# Reading an antibody interface on the antitoxin HigA

The starting design was an antibody Fv of 234 residues, with loops from both its heavy and light chains resting on a largely helical surface of the antitoxin HigA. All structures and binding effects described here were computed, not measured, and however plausible they remain predictions.

The target sequence: MDDLKRHLQESLNDPAFRKVWAETEPEYQVVRQLIATRLNKGLTQKELAKLVGTTQSTIARIENGGQNVSIRTLSKLASALESEVKITLQPR

The starting design: VH: QVQLVQSGAEVKKPGSSVKVSCKASGGSFRYHEIHWVRQAPGQGLEWMGGIYPSEGTTDYNQRFKGRVTITADESTSTAYMELSSLRSEDTAVYYCARLGPSGNEEDSLGYWGQGTLVTVSS VL: DIVMTQTPLSLSVTPGQPASISCRSSQSLLGFDDDNYLHWYLQKPGQSPQLLIYFASNRASGVPDRFSGSGSGTDFTLKISRVEAEDVGVYYCMQEPTDPLTFGQGTKLEIK

Modelled complex:
Amino acid sequence: MDDLKRHLQESLNDPAFRKVWAETEPEYQVVRQLIATRLNKGLTQKELAKLVGTTQSTIARIENGGQNVSIRTLSKLASALESEVKITLQPR
Amino acid sequence: QVQLVQSGAEVKKPGSSVKVSCKASGGSFRYHEIHWVRQAPGQGLEWMGGIYPSEGTTDYNQRFKGRVTITADESTSTAYMELSSLRSEDTAVYYCARLGPSGNEEDSLGYWGQGTLVTVSS
Amino acid sequence: DIVMTQTPLSLSVTPGQPASISCRSSQSLLGFDDDNYLHWYLQKPGQSPQLLIYFASNRASGVPDRFSGSGSGTDFTLKISRVEAEDVGVYYCMQEPTDPLTFGQGTKLEIK
């Protein structure tokens, strides 16, 4: 997790890389934003888990992208992070 | 295959401390919670606390807070539980465990160590 | 603390017959993500506990399909469709994520 997160944050400083990610990986986009939002609030996975009443391992599975996260679950995570979920469908 | 191998049995006097080790092999160490559970002779299971090595975060059962310290050393893939101010009622088998699924399914199977008998007697 | 109550505390079963073990929690175990945070373990004589069922109904790897779990909220059941000699031991339910993590008192399964 930490090594992947650091690598992703370094790659996201590249505007060309950032554009490709935004166009091709919606599920990865959600996970990446969740991780960034949690870190921006200064919370560990364990602390976020306590806020929503789950386990650290469940937060880790969600952030690793290993399971499909429902919009309801994402909204509860966002609320615990004092954040809103906004979803836009872009015509291609 | 994941294995949790614990240190050997110990005999202790009341008032002393014991430190039990739990070495993980065959999988990732830092991304899986390690919990400590004890079982007194003829009794059920009692959770003592746990640690998530990647973040260093710990949880303790309040019954044991102040007497239990749980740590992890990533360089040796080893978790430790130290119980201080031992009493005769602390005589038990102490287990380390990954209690439930964690991470992806291959890494998330629950695994228990073989147990460490700690006997507290005068 | 969430109290986990198992019934029966002991049962004796003729080989090949079914067995059913109940676990009741003092509070709902339905989580924010709609999973039930309830796990079942078996401790065979002289062994460490082993995971049987996680999140109420999912069999752990290598667990025979004669074991099944069900239930939601506060009421959970472990069933063995045909008991075999190797199934003897003590069965525990456990809840997470509420601190302290708590186990049921155990159900001892014996063969008649």

Residues are numbered sequentially along each chain, not by an antibody scheme. Heavy-chain Glu33 and Asp59 formed salt bridges with target Lys46, while heavy-chain Tyr52 hydrogen-bonded to target Gln45 and Gln56. Light-chain Phe32 nestled against target Val52, Thr54, Thr73, Lys76 and Leu77, and light-chain Tyr37, Glu96 and Pro97 gathered around target Thr55. In each round, a script made replacements in the best design so far.

## The light-chain loops and their heavy-chain neighbours

Round 1 combined heavy-chain Tyr31Val/Thr58Ala with light-chain Pro97Val. Only the proline had steady contacts, against the target loop from Gly53 to Thr55. Given these replacements, the variant was expected to surpass the starting design in binding, and it was carried forward.

The pose shifted, leaving light-chain Val97 just grazing that loop. Heavy-chain Glu33 left target Lys46 for a hydrogen bond to target Ser57 and a salt bridge with target Arg61. Neither new heavy-chain residue made steady contact. The new seating may explain the gain, but no single replacement can be credited.

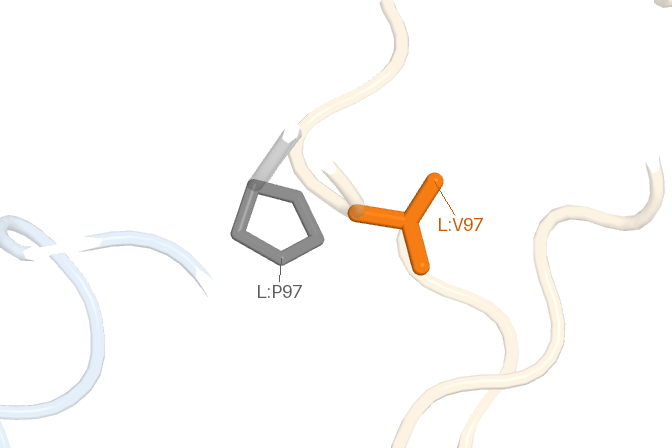
Light-chain Pro97Val is shown with the old binder laid onto the new pose, the old side chain gray and the new one orange; target residues, blue in close-ups, are too distant to appear. The close-ups each come from a single predicted structure, whose polar contacts are dashed; the description keeps to bonds found in a majority of the models.

Round 2 joined heavy-chain Ser54Lys to light-chain Phe55Tyr/Thr98Leu. The phenylalanine had rested on target Gln67, while the serine and threonine brushed target Gln45 and Thr55, respectively. In terms of predicted binding, the set made the antibody inferior to the best design so far. The new tyrosine hydrogen-bonded to target Gln67, but heavy-chain Tyr52 came off target Ser57 and light-chain Asp99 off target Thr55. The lost packing may have outweighed the new bond.

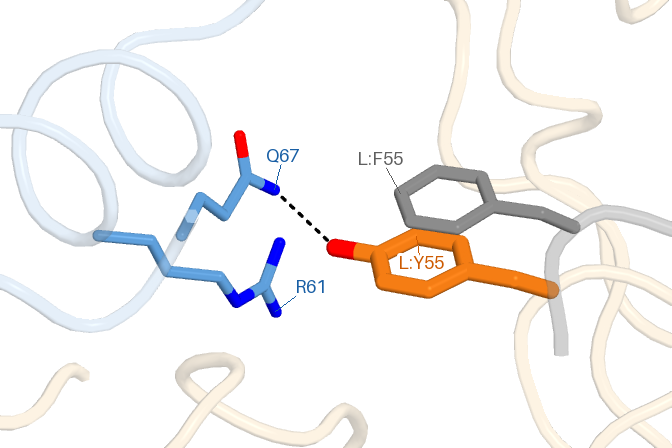
Light-chain Phe55Tyr is shown with target Arg61 and Gln67.

## The heavy chain along the target's Gln56 to Gln67 stretch

Round 3 tried heavy-chain Tyr52Thr, removing a ring that lay against target Gln56, Ser57 and Ala60. Carrying it, the antibody was predicted to bind worse than the best design so far. The threonine hydrogen-bonded to target Gln56, while heavy-chain Thr57 lost its bond to that residue. In this setting, a small side chain probably left too much of the helix uncovered.

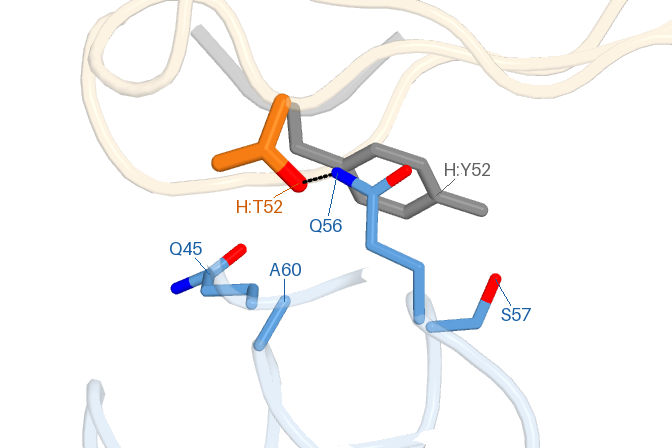
Heavy-chain Tyr52Thr is shown with target Gln45, Gln56, Ser57 and Ala60.

Round 4 made heavy-chain Glu33Gly, where the glutamate had engaged target Ser57 and Arg61. The modelled interaction kept about the strength of the best design so far, and as with any tie, the variant was not adopted. Glycine made no steady contact. The glutamate's bonds had apparently added little, perhaps because they barely repaid the cost of stripping water from a charge.

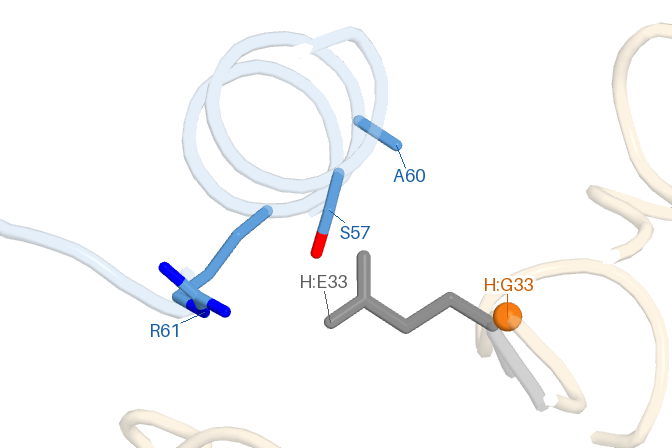
Heavy-chain Glu33Gly is shown with target Ser57, Ala60 and Arg61.

Round 5 brought heavy-chain Ser102Gly to a position that skimmed target Gly66. The variant showed essentially unchanged predicted binding. Glycine skimmed the same spot, and a backbone hydrogen bond between heavy-chain Gly103 and target Gly66 disappeared, suggesting that little depended on it.

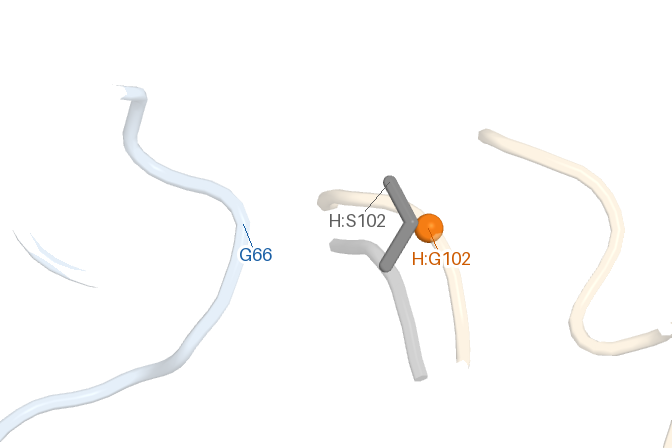
Heavy-chain Ser102Gly is shown with target Gly66.

Round 6 combined heavy-chain Ala58Thr/Gly103Tyr with light-chain Thr98Pro. The alanine had no steady contact, the glycine made that backbone bond to target Gly66, and the light-chain threonine grazed target Thr55. Given these replacements, the variant was expected to fall short of the best design so far. The new tyrosine leaned on target Gln67, which lost its contacts with light-chain Asp33 and Phe55. It may have crowded them out, although the other replacements could also be responsible.

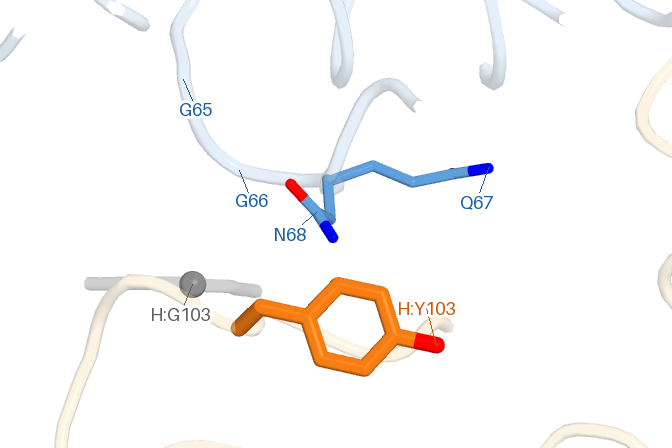
Heavy-chain Gly103Tyr is shown with target Gly65, Gly66, Gln67 and Asn68.

Round 7 tried heavy-chain Glu33Phe, again giving up the polar bonds to target Ser57 and Arg61. In terms of predicted binding, this made the antibody superior to the best design so far, and it was kept.

The ring lay against target Gln56 and Ser57, and heavy-chain Tyr52 moved from those residues to target Gln45. Even polar residues offer carbon and backbone surfaces. Since glycine had merely matched glutamate, the gain probably came from covering those surfaces more than from removing the charge.

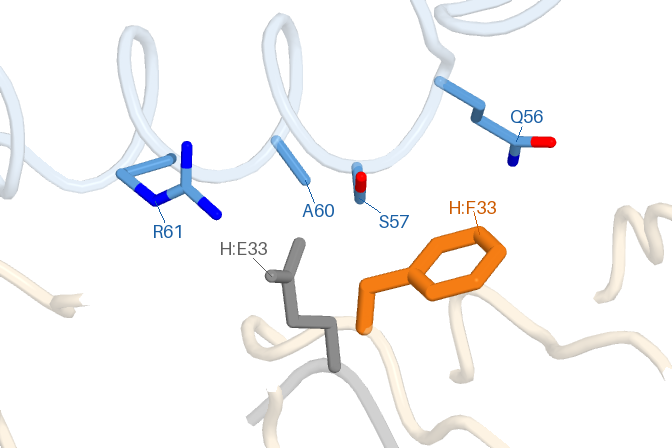
Heavy-chain Glu33Phe is shown with target Gln56, Ser57, Ala60 and Arg61.

## Around target Gln45, Lys46 and Arg61

Round 8 made heavy-chain Tyr52Phe. The tyrosine now hydrogen-bonded to target Gln45 and touched target Ala60 as well. Carrying the replacement, the antibody was predicted to bind like the best design so far. Phenylalanine packed against both residues without the hydrogen bond, so the hydroxyl seemed dispensable.

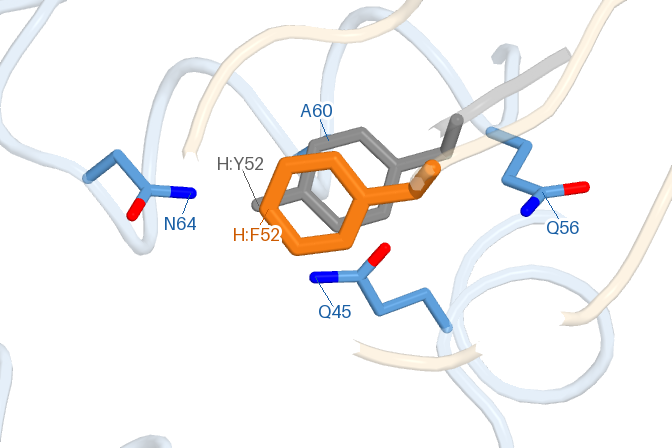
Heavy-chain Tyr52Phe is shown with target Gln45, Gln56, Ala60 and Asn64.

Round 9, light-chain Glu96Asp, shortened a side chain that hydrogen-bonded to target Ser57 and paired with target Arg61. The computed interaction stayed about as strong as in the best design so far. Aspartate kept the salt bridge but lost the serine bond, while heavy-chain Asp59 gained a bond to target Gln56. Either acid apparently reached the arginine well enough.

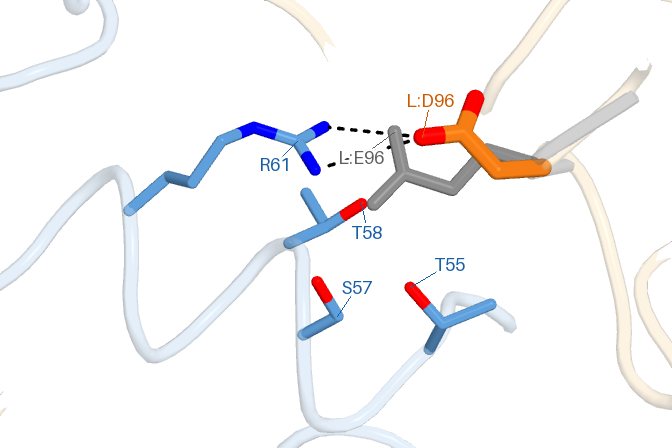
Light-chain Glu96Asp is shown with target Thr55, Ser57, Thr58 and Arg61.

Round 10, heavy-chain Asp59Asn, neutralized the salt-bridge partner of target Lys46. The variant showed about the same predicted binding. Asparagine only brushed target Lys46 and Gln56, but heavy-chain Thr57 settled against the lysine, and light-chain Asp99 bonded to the glutamine's backbone. Either the salt bridge was worth little or these contacts compensated.

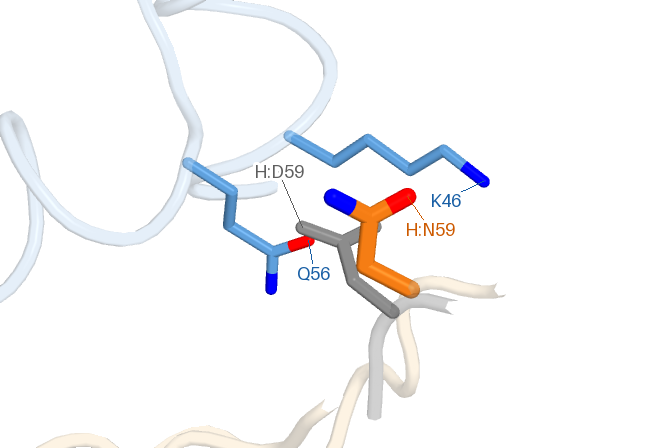
Heavy-chain Asp59Asn is shown with target Lys46 and Gln56.

Round 11 repeated heavy-chain Tyr52Thr, with the tyrosine now on target Gln45 and Ala60. Given this replacement, the variant was expected to surpass the best design so far, and it was carried forward.

Threonine kept both the packing and the hydrogen bond at target Gln45. No contact was gained, so the contacts alone do not explain the improvement. The difference from round 3, however, was heavy-chain Phe33. With that ring covering target Gln56 and Ser57, a second bulky ring nearby may have become a hindrance.

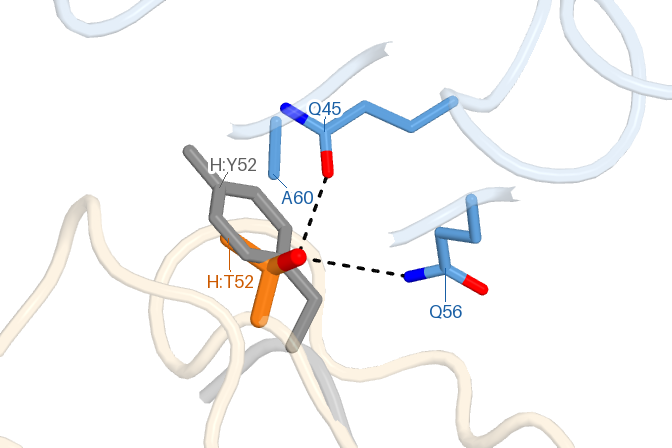
Heavy-chain Tyr52Thr is shown with target Gln45, Gln56 and Ala60.

## The centre and rim of the interface

Round 12 tried heavy-chain Phe33Gln on the ring covering target Gln56 and Ser57. In terms of modelled binding, it left the antibody inferior to the best design so far. Glutamine lay against target Ser57 and Ala60 instead, and heavy-chain Glu55 came close to the like charge of target Glu63. A flexible polar side chain was probably a poorer cover than a flat ring.

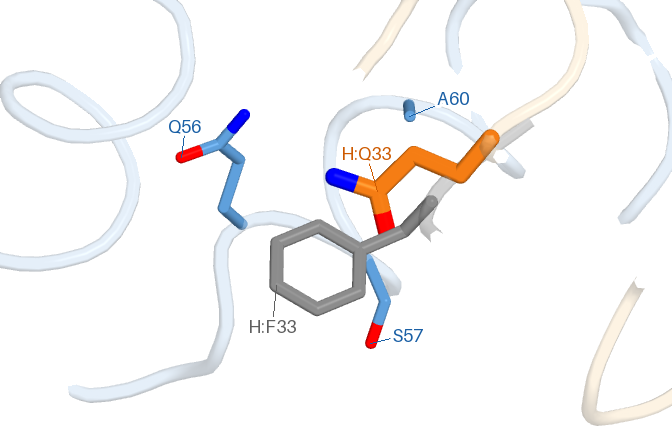
Heavy-chain Phe33Gln is shown with target Gln56, Ser57 and Ala60.

Round 13 made light-chain Tyr37Asn, where the tyrosine had rested on target Thr58 and hydrogen-bonded to target Gln67. Carrying it, the antibody was predicted to bind much like the best design so far. Asparagine hardly reached the threonine, but light-chain Asp34 gained a salt bridge with target Lys76, and the backbone of heavy-chain Leu99 and Pro101 bonded to target Arg61. These gains may have offset the loss.

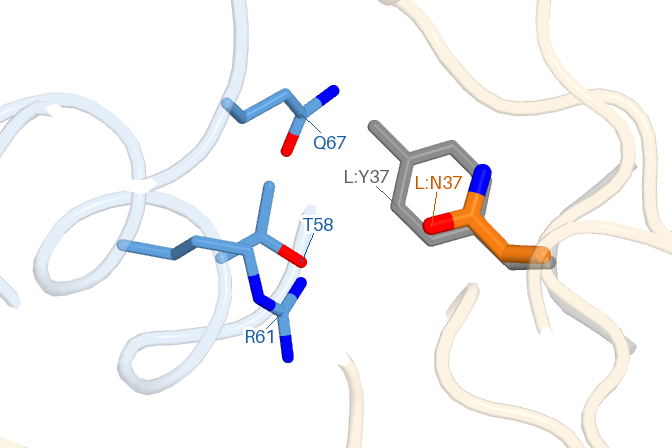
Light-chain Tyr37Asn is shown with target Thr58, Arg61 and Gln67.

Round 14, heavy-chain Ser102Leu, enlarged the residue skimming target Gly66. The modelled interaction held roughly the strength of the best design so far. Leucine found no steady contact, so its extra hydrophobic surface presumably went unused.

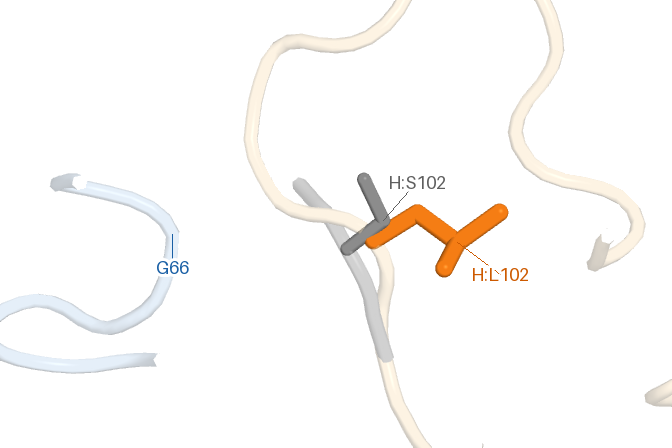
Heavy-chain Ser102Leu is shown with target Gly66.

Round 15, heavy-chain Phe33Gly, removed the side chain lying on target Gln56 and Ser57. The variant showed greatly reduced predicted binding. Glycine made no steady contact, and heavy-chain Thr52 lost its hold on target Gln45, although heavy-chain His35 gained a bond to target Ser57. In round 4, glycine had replaced a seemingly unhelpful glutamate while heavy-chain Tyr52 covered the helix. Now neither position supplied a ring, which likely explains the size of the drop.

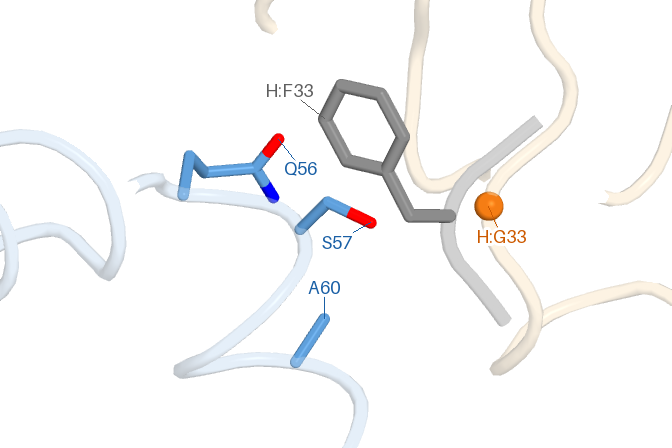
Heavy-chain Phe33Gly is shown with target Gln56, Ser57 and Ala60.

Round 16 combined heavy-chain Thr52His/Ala58Gln with light-chain Tyr37Met. The threonine had held target Gln45, the alanine had grazed target Lys46 and Gln56, and the tyrosine had engaged target Thr58 and Gln67. Given these replacements, the variant was expected to fall far short of the best design so far.

Histidine kept the contacts with target Gln45, the new glutamine's backbone bonded to target Lys46, and methionine only brushed target Thr58 and Arg61. Heavy-chain His32 lost its bond to target Asn64. Renewed bulk near heavy-chain Phe33 may have contributed, but the contacts do not clearly account for so large a loss.

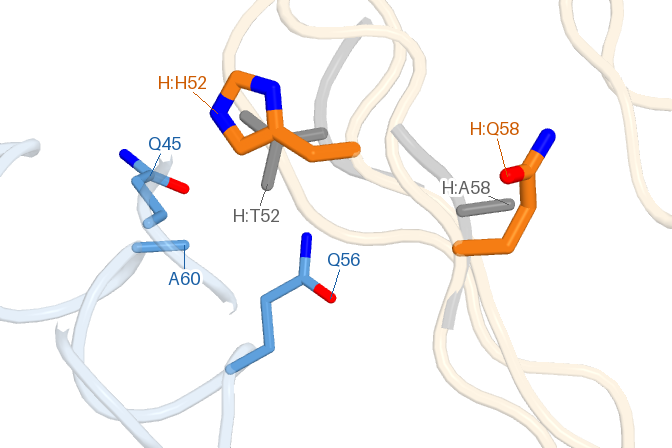
Heavy-chain Thr52His/Ala58Gln is shown with target Gln45, Gln56 and Ala60.

Round 17 joined heavy-chain Val31Asn/Phe33Gly to light-chain Asp33Leu. The valine had sat against target Asn64, bonding to it through the backbone, and the phenylalanine had covered target Gln56 and Ser57. The aspartate had hydrogen-bonded to target Gln67 and touched target Thr73. In terms of predicted binding, the set made the antibody far inferior to the best design so far. The variant could not be placed reliably on the target, leaving no new contacts to interpret. Losing the ring had been damaging by itself, and the share of the other replacements is unknown.

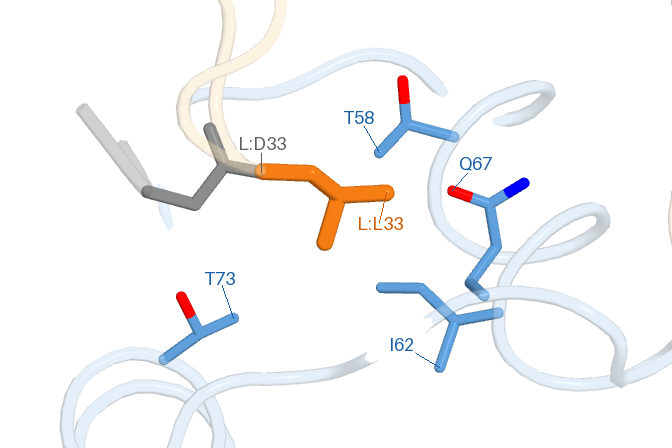
Light-chain Asp33Leu is shown with target Thr58, Ile62, Gln67 and Thr73.

Round 18 tried heavy-chain Ser102Ile at the glancing contact with target Gly66. Carrying it, the antibody was predicted to bind like the best design so far. Isoleucine made no steady contact, consistent with a rim position where the side chain mattered little.

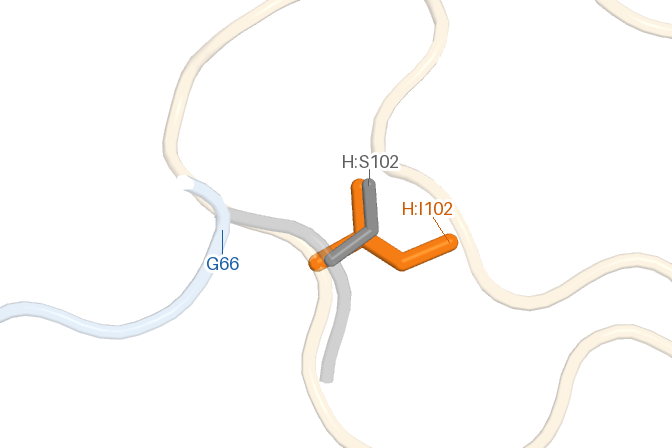
Heavy-chain Ser102Ile is shown with target Gly66.

## The interface as a whole

The best design overall came from round 11. It carried heavy-chain Tyr31Val/Glu33Phe/Tyr52Thr/Thr58Ala and light-chain Pro97Val, had a confidently modelled interface, and was predicted to bind far better than the starting design.

Its sequence: VH: QVQLVQSGAEVKKPGSSVKVSCKASGGSFRVHFIHWVRQAPGQGLEWMGGITPSEGTADYNQRFKGRVTITADESTSTAYMELSSLRSEDTAVYYCARLGPSGNEEDSLGYWGQGTLVTVSS VL: DIVMTQTPLSLSVTPGQPASISCRSSQSLLGFDDDNYLHWYLQKPGQSPQLLIYFASNRASGVPDRFSGSGSGTDFTLKISRVEAEDVGVYYCMQEVTDPLTFGQGTKLEIK

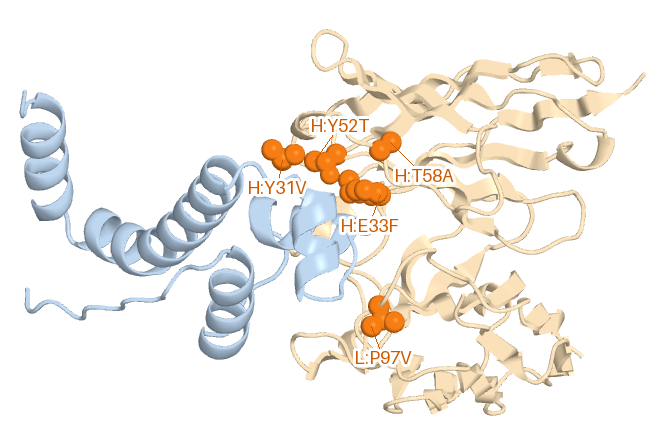
The whole final complex is shown with the target pale blue, the antibody pale orange and the side chains that differ from the start as orange spheres.

The predictions favored, above all, an aromatic ring at heavy-chain position 33, lying on target Gln56 and Ser57. With that phenylalanine present, they favored a small polar threonine at heavy-chain position 52, against target Gln45. With glutamate at heavy-chain position 33, tyrosine had done better than threonine, so the two positions are best chosen together.

Around this core, light-chain Phe32 covered the patch by target Val52 and Leu77, and heavy-chain Val31 and His32 held target Asn64. Acids met the target's basic residues: heavy-chain Glu55 and Asp59 paired with target Arg38 and Lys46, and light-chain Asp34 and Glu96 with target Arg72 and Arg61. Most of these were never varied alone, so their individual worth is uncertain. Heavy-chain Asp59Asn, light-chain Glu96Asp, light-chain Tyr37Asn and every replacement tried at heavy-chain position 102 made little difference.

The predictions argued against trading the central phenylalanine for glutamine or glycine, against keeping a bulky ring at heavy-chain position 52 beside it, and against giving up packing on the target helix for the sake of another hydrogen bond.